Side-chain substitutions in a nanobody against an Aestuariivirga S4 domain protein

The target, an RNA-binding S4 domain-containing protein from Aestuariivirga: MDKWLVYARFVKHRSTATELVENGLVRLNSQRITKPAHALKPGDILTLNLPREVRVIRVLGEAEKRGPATQAQQLYEDLAPQPSHASAPENLGA

The starting binder, a nanobody (VHH): QVQLQESGGGLVQPGGSLRLSCAASGSISSFNDLGWYRQDPGKGRELVALIRSSGSTRYAGSVKGRFTISRDNAKNTVYLEMSSLKPEDTAVYYCNAVLRESRYTYTQFWGQGTQVTVSS

A model of the two together, with the target as the first chain:
């Protein structure tokens, strides 16, 4: 899981991914998980509680390295369309 | 709870055709994404096809041009039409549906799988 989060470009560094998972900020198929090495498979749904946004994504594929953003976007499908760039509803930052 | 019931699997010769069906216990117009996945014994699960709420589709490269995903909202059924079947298509095929409960929460449902065997 932690490597996949880097390759899909949700986080920049593997250590950040590890902390995200260990702090219980990731749900896999609606279940909170804390093991950074937890396996992912196509069809899995992740809920990511990132610092500025919550992402709900479907895992579509795997990668062996961190590629360009266009390749990273092929690894997943966003299930919670974002209203705008990391912008929250009208109460953002409150 | 939504139930998904798959059917249409079986034994077929190479080059043959099958149509898999996935009947839902509720309206499929309410699902965000519908899809088919497959898994060989001892291997990981892979995407075969999905159809989004927009109607757009995505296919695995290995099945593109041979398989077609579709939905029939009147029958609450998702189909996978498979043609030009190859031995490498042998797998258990699973139907998947995603229901939006809120902006950030989803529930997904899996069928129990239907075996497709392509043997020479």
């Amino acid at each position: 899981m932690d490597k996949w989060l880097v390759y899909a470009r949700f986080v920049k560094h593997r250590s950040t991914a590890t902390e995200l998972v260990e702090n219980g900020l990731v749900r896999l198929n609606s279940q909170r998980i804390t093991k950074p090495a937890h396996a992912l498979k196509p069809g899995d749904i992740l809920t990511l509680n990132l610092p500025r946004e919550v992402r709900v994504i479907r895992v579509l594929g795997e990668a062996e390295k961190r590629g360009p953003a266009t390749q990273a976007q092929q690894l997943y499908e966003d299930l919670a369309p974002q209203p705008s760039h990391a912008s929250a509803p009208e109460n953002l930052g409150a | 709870q939504v139930q998904l019931q798959e059917s249409g699997g079986g034994l077929v010769q190479p080059g043959g055709s099958l149509r898999l069906s996935c009947a839902a216990s509720g309206s499929i117009s309410s699902f965000n994404d519908l899809g088919w996945y497959r898994q060989d014994p001892g291997k990981g699960r892979e995407l075969v096809a999905l159809i989004r709420s927009s109607g757009s589709t995505r296919y695995a490269g290995s099945v593109k041009g041979r398989f077609t995903i579709s939905r029939d909202n009147a029958k609450n059924t998702v189909y996978l039409e498979m043609s030009s079947l190859k031995p490498e298509d042998t797998a258990v095929y699973y139907c998947n549906a995603v229901l939006r409960e809120s902006r950030y929460t989803y529930t997904q449902f899996w069928g129990q799988g239907t075996q497709v065997t392509v043997s020479s």

The site lay across several target strands and their neighbouring loops. It offered hydrophobic side chains at I45, V54, V56 and L60, exposed backbone at P42 and G43, and charges at K41, D44, R58 and E77. The nanobody met it with all three CDR loops and part of its framework. Residues are numbered sequentially along each chain, not by an antibody scheme.

All structures and outcomes came from a computer model, and none was measured. Each mutant made one substitution in the best design so far and was compared with that design.

The first mutant, N96K, replaced a CDR3 asparagine that hydrogen-bonded to target R58. It ranked about the same, and the starting design stayed. The lysine bonded to the backbone of target G43 instead, and binder Y37 also lost its bond to target R58. Gains and losses may have roughly cancelled.

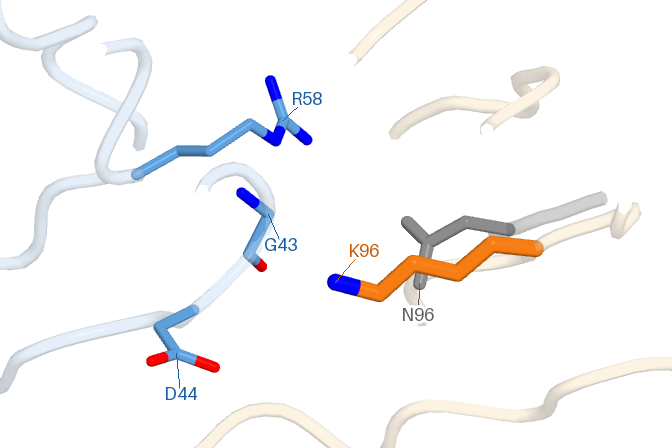
N96K beside target G43, D44 and R58, with the old side chain gray, the new one orange and target residues blue. In every panel, a dashed line is a polar contact in that particular model; the text goes by what most predictions agree on, which may be fewer bonds.

Y106R changed a CDR3 tyrosine that rested on target V56 and hydrogen-bonded through its backbone to target S30. The mutant ranked far worse. The model could not place it reliably, so its contacts were unknown, but a charged group probably suited this hydrophobic surface poorly.

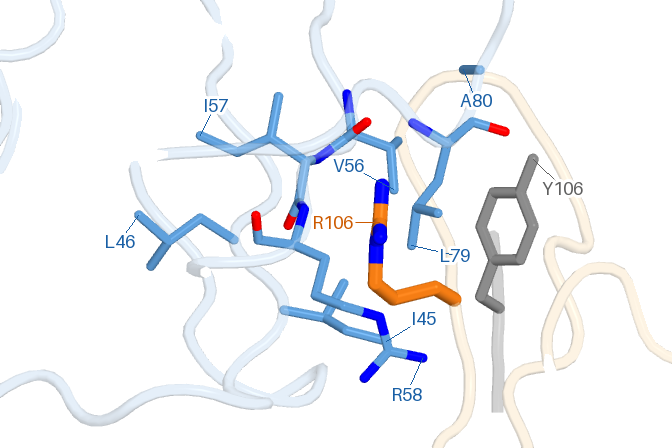
Y106R laid onto the earlier pose, near target I45, V56, R58 and L79.

Y106F removed only the hydroxyl from the same tyrosine over target V56. The modelled interface improved, and this became the best design so far. Phenylalanine kept the old contacts and also reached target L79, while binder Q108 gained a hydrogen bond to the target G43 backbone. A wholly nonpolar ring seemed the better match for valine and leucine.

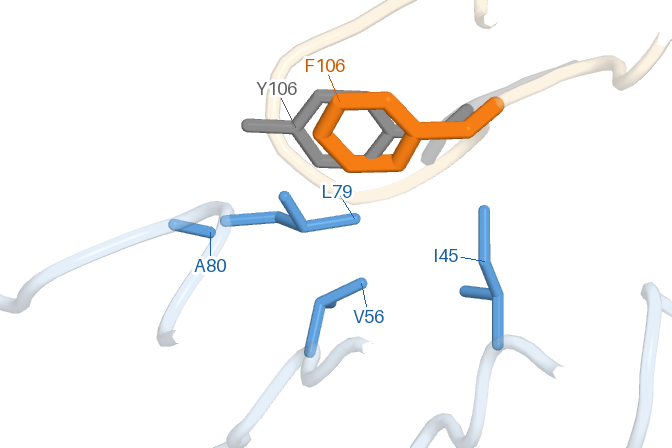
Y106F among target I45, V56, L79 and A80.

In CDR1, D33L replaced an aspartate that formed a salt bridge with target R58 but lay close to the like charge of target E77. This mutant was predicted to bind more tightly and was carried forward. Leucine only grazed target E77 and L79, while binder L50 gained contact with target L60 and E77, and binder R45 lost its salt bridge to target D44. Relief of the repulsion from E77 may have mattered more than the leucine's own packing.

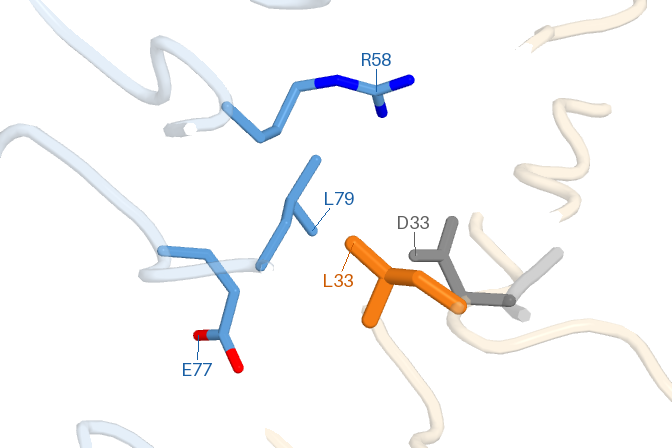
D33L with target R58, E77 and L79.

F106R put arginine in place of the ring that now lay against target V56, L79 and A80. The result was a far poorer predicted binder. The nanobody took a different pose, with the arginine forming salt bridges to target E53 and D78 and lying against the like-charged target R55. Those new charge pairs apparently could not make up for leaving the hydrophobic patch.

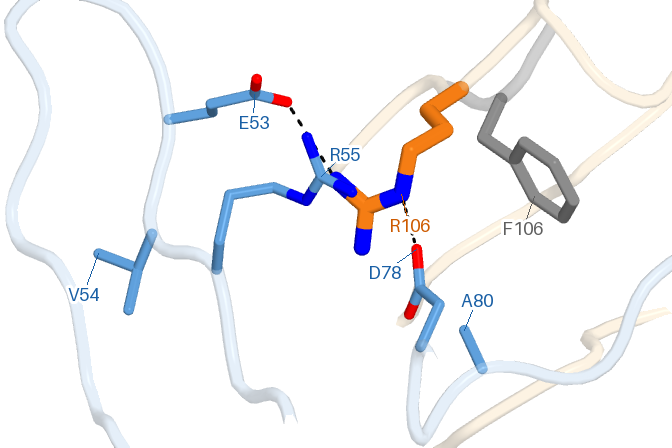
F106R with target E53, R55 and D78, the earlier binder laid onto the mutant's pose.

N32R altered a CDR1 asparagine that had no steady contact with the target. It ranked better and joined Y106F and D33L in the best design so far. The arginine hydrogen-bonded to the backbone of target D78 and L79 and lay along L79. Its length probably let it reach backbone groups that asparagine could not, extending the edge of the interface.

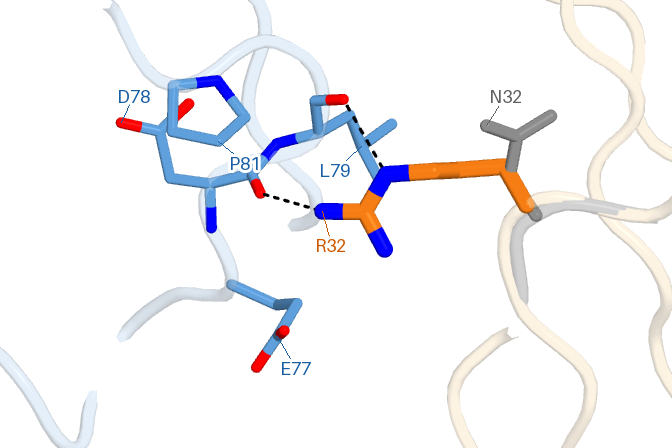
N32R next to target E77, D78, L79 and P81.

L33F enlarged the CDR1 leucine, which by then sat against target R58, E77 and L79. The modelled interface deteriorated sharply. The ring touched E77 and L79 but not target R58, and neighbouring binder R32 lost its bond to target D78 and its packing against L79. Phenylalanine was probably too bulky to fit without disturbing that neighbour.

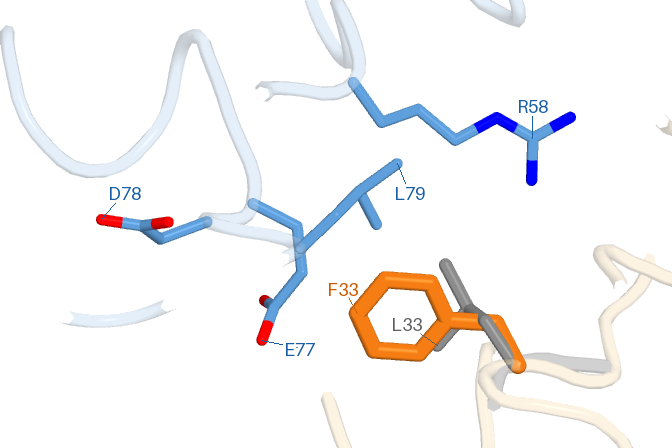
L33F beside target R58, E77, D78 and L79.

V98G removed the CDR3 side chain that leaned on target I45. Predicted binding was far weaker, and no dependable arrangement of the complex emerged. Glycine may have left a gap over I45, loosened the loop, or both.

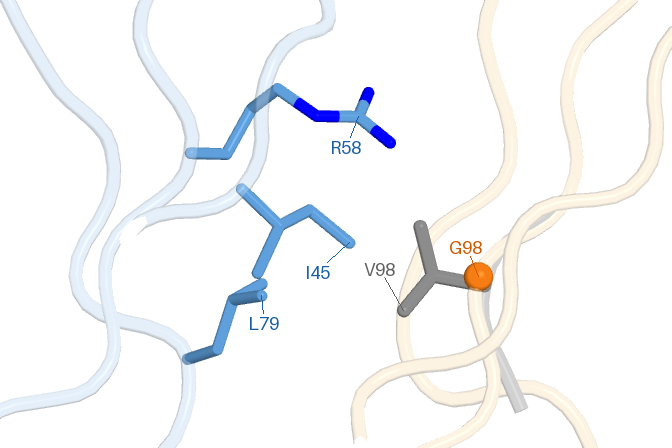
V98G laid onto the earlier pose, with target I45, R58 and L79.

Y104L exchanged a CDR3 tyrosine lying on target V54 and V56 for leucine. The ranking hardly moved, and tyrosine was retained. Leucine touched the same valines, which suggested that this contact did not require an aromatic ring.

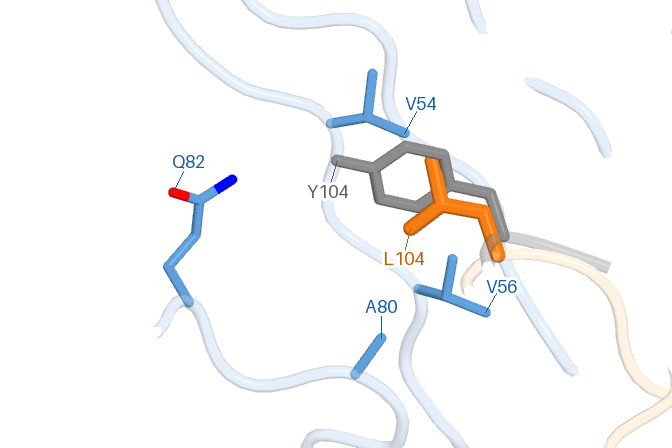
Y104L near target V54, V56, A80 and Q82.

L33E put an acid where leucine contacted target R58, E77 and L79. It ranked far worse. Glutamate made a salt bridge to target R58 but came close to target E77, and binder L50 lost contact with target L60. As with the original aspartate, repulsion and poorer nonpolar packing seemed to outweigh the salt bridge.

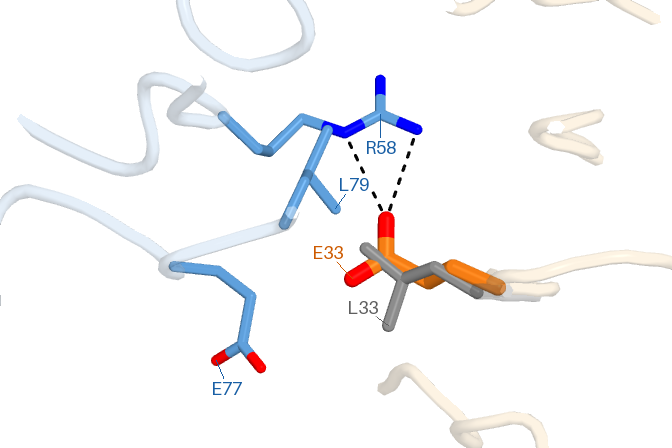
L33E among target R58, E77 and L79.

Y104F took the hydroxyl off the tyrosine covering target V54 and V56. Predicted binding was essentially unchanged, so the substitution was not adopted. The ring kept the same contacts, and unlike at binder position 106, the hydroxyl appeared to make little difference.

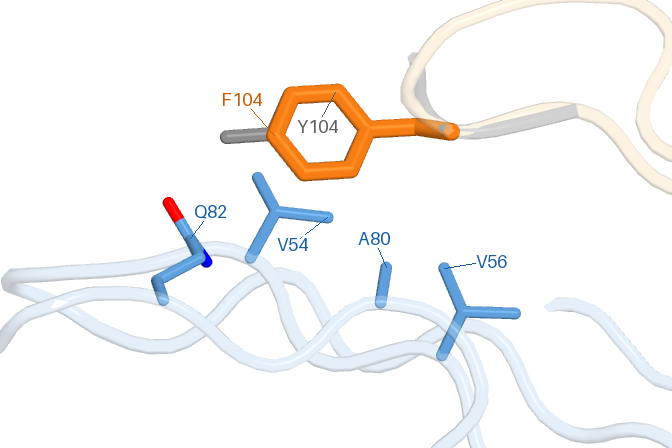
Y104F with target V54, V56, A80 and Q82.

Q108G removed a CDR3 side chain that hydrogen-bonded to target N29, R58 and the G43 backbone, and rested on target I45. The mutant was predicted to bind more weakly. Glycine made only faint contact with target I45 and R58, and the missing hydrogen bonds were the likely cost.

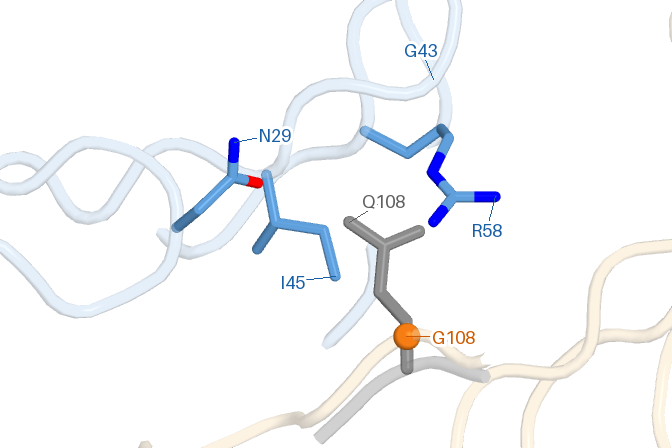
Q108G beside target N29, G43, I45 and R58.

N96Q lengthened by one carbon the amide side chain that bonded to target R58. This was a much poorer predicted binder. Glutamine kept that bond and added one to the target G43 backbone, but binder Q108 lost its bonds to both partners. The longer amide may have competed with Q108. Lysine had also reached G43, without penalty, but in a design where Q108 had not yet made those bonds.

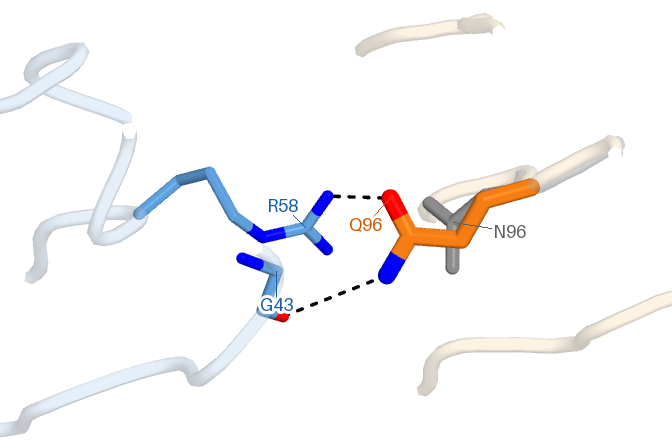
N96Q with target G43 and R58.

F106A cut the ring lying on target V56, L79 and A80 down to a methyl group. The ranking fell steeply. Alanine touched only target I45, and binder Y104 lost target V56 while gaining a backbone hydrogen bond to target T47. Taken with the arginine mutants, this suggested that the position needed bulk as well as nonpolar character.

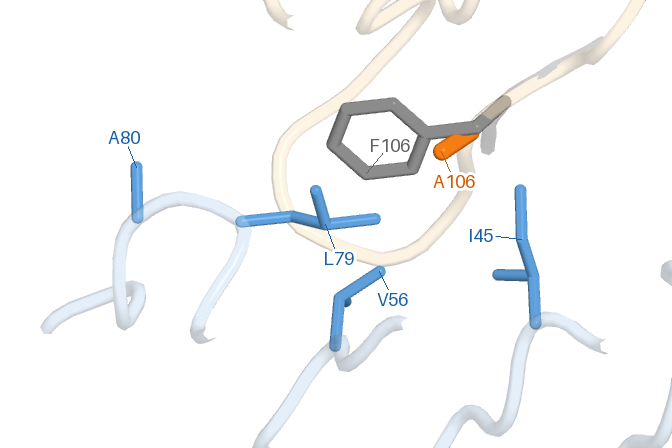
F106A among target I45, V56, L79 and A80.

R32E reversed the charge of the CDR1 residue that bonded to the backbone of target D78 and L79. It ranked worse. Glutamate merely brushed L79, and the hydrogen bonds were gone. A carboxylate cannot donate hydrogen bonds to backbone carbonyls as arginine can, which probably explained the loss.

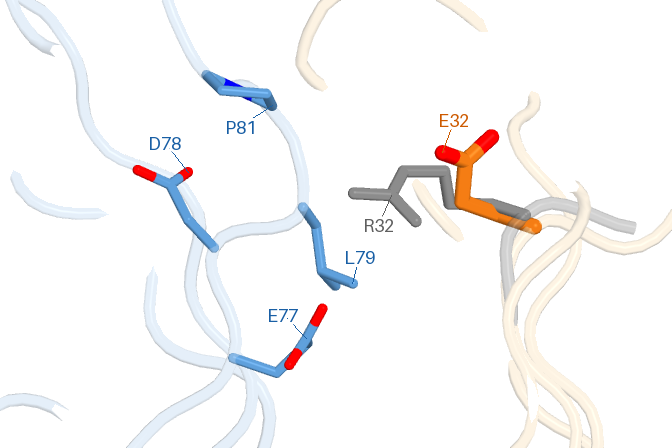
R32E near target E77, D78, L79 and P81.

In CDR2, L50K replaced a leucine seated against target L60 and E77. The mutant was predicted to bind far more weakly, and the model found no trustworthy placement for it. Although E77 offered an opposite charge, burying lysine beside L60 may have cost more than any pairing returned.

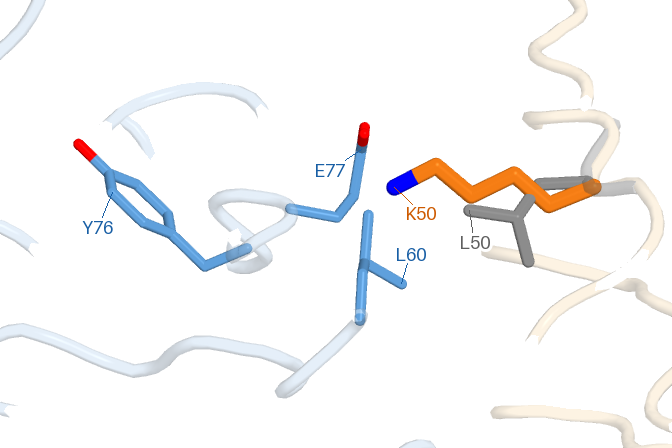
L50K laid onto the earlier pose, beside target L60, Y76 and E77.

R52W changed the CDR2 arginine that lay against target E77 and formed a salt bridge with it. The modelled interface deteriorated greatly. Tryptophan still touched E77 and hydrogen-bonded to it, but binder R32 traded its bond with target L79 for a salt bridge to E77, and binder R58 lost bonds to the backbone of target Q73 and Y76. Replacing the charge partner of E77 with a bulky ring seemed to unsettle the surrounding network.

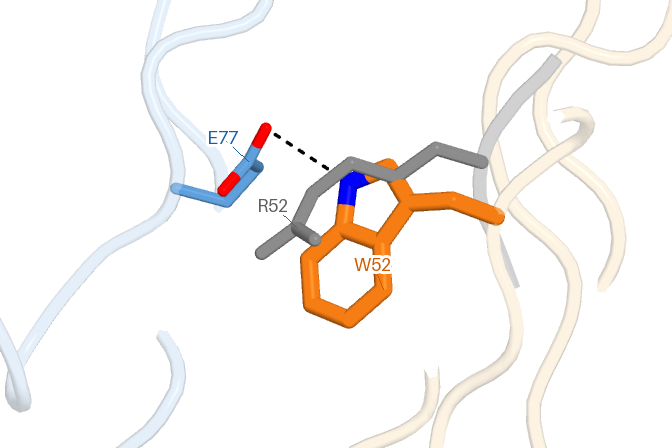
R52W with target E77.

R58K altered the binder's own R58 in CDR2, which touched target L60, formed a salt bridge with target E77, and hydrogen-bonded to target Q74 and the backbone of Q73, Q74 and Y76. It ranked about level, and arginine stayed. Lysine kept only the L60 contact and a bond to Q74. The contacts did not explain why losing the rest cost so little.

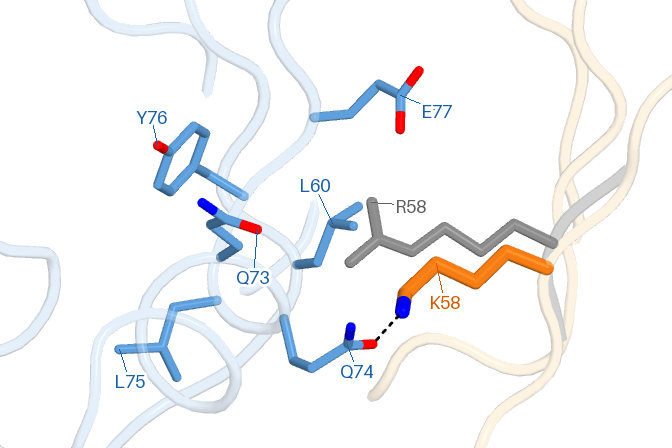
Binder R58K alongside target L60 and Q73 to E77.

L33I swapped the leucine touching target R58, E77 and L79 for its isomer. It was a poorer predicted binder. Isoleucine kept E77 and L79 but lost target R58, as phenylalanine had. With size and hydrophobicity nearly equal, branching nearer the backbone was the likely cause.

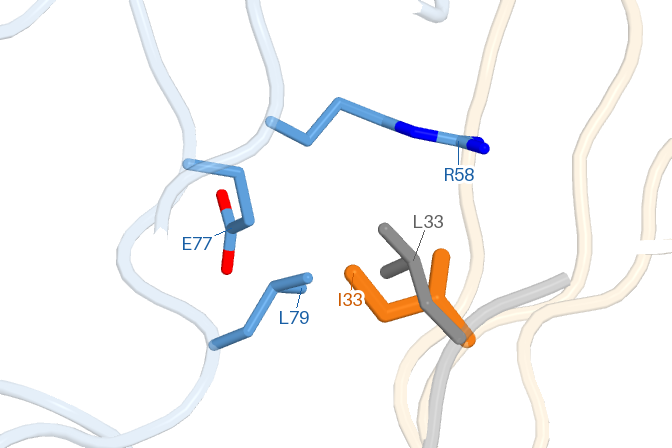
L33I next to target R58, E77 and L79.

The best design overall combined N32R, D33L and Y106F. It ranked far better than the start, and its interface was predicted with confidence.

Its sequence: QVQLQESGGGLVQPGGSLRLSCAASGSISSFRLLGWYRQDPGKGRELVALIRSSGSTRYAGSVKGRFTISRDNAKNTVYLEMSSLKPEDTAVYYCNAVLRESRYTFTQFWGQGTQVTVSS

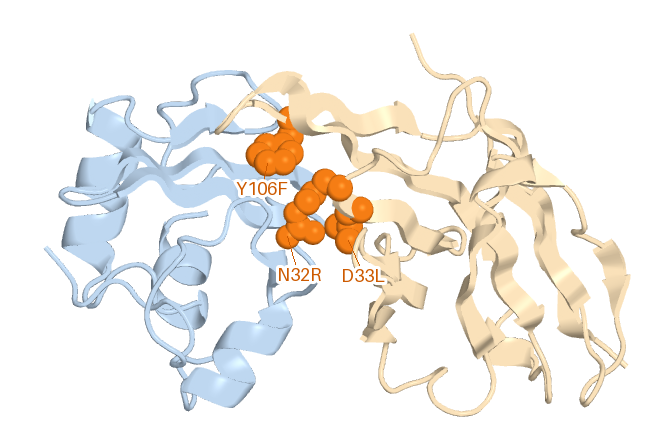
The whole final complex, with the target pale blue, the binder pale orange and the side chains from N32R, D33L and Y106F as orange spheres.

The predictions favored nonpolar cover for the target's hydrophobic surface. Over target V56, L79 and A80, binder position 106 did best with phenylalanine, less well with tyrosine and far worse with alanine or arginine. Binder V98 on target I45 and binder L50 on target L60 also appeared to carry the interface, though each was tested with only one drastic substitution.

Around target E77, they favored leucine at binder position 33, arginine at 52 for the salt bridge, and arginine at 32 to reach the backbone of target D78 and L79. Around target G43 and R58, they favored the short amide of binder N96 beside the longer one of Q108. Binder position 104 accepted tyrosine, phenylalanine or leucine, and binder position 58 accepted lysine as well as arginine. The framework contacts went untested.

The predictions disfavored acids at binder positions 32 and 33, phenylalanine or isoleucine at 33, positive charge at 50 or 106, tryptophan at 52, glutamine at 96, and trimming the side chains at 98, 106 or 108. An added salt bridge or hydrogen bond was no assurance of a better predicted binder when it came at the expense of hydrophobic contact or a neighbour's bonds.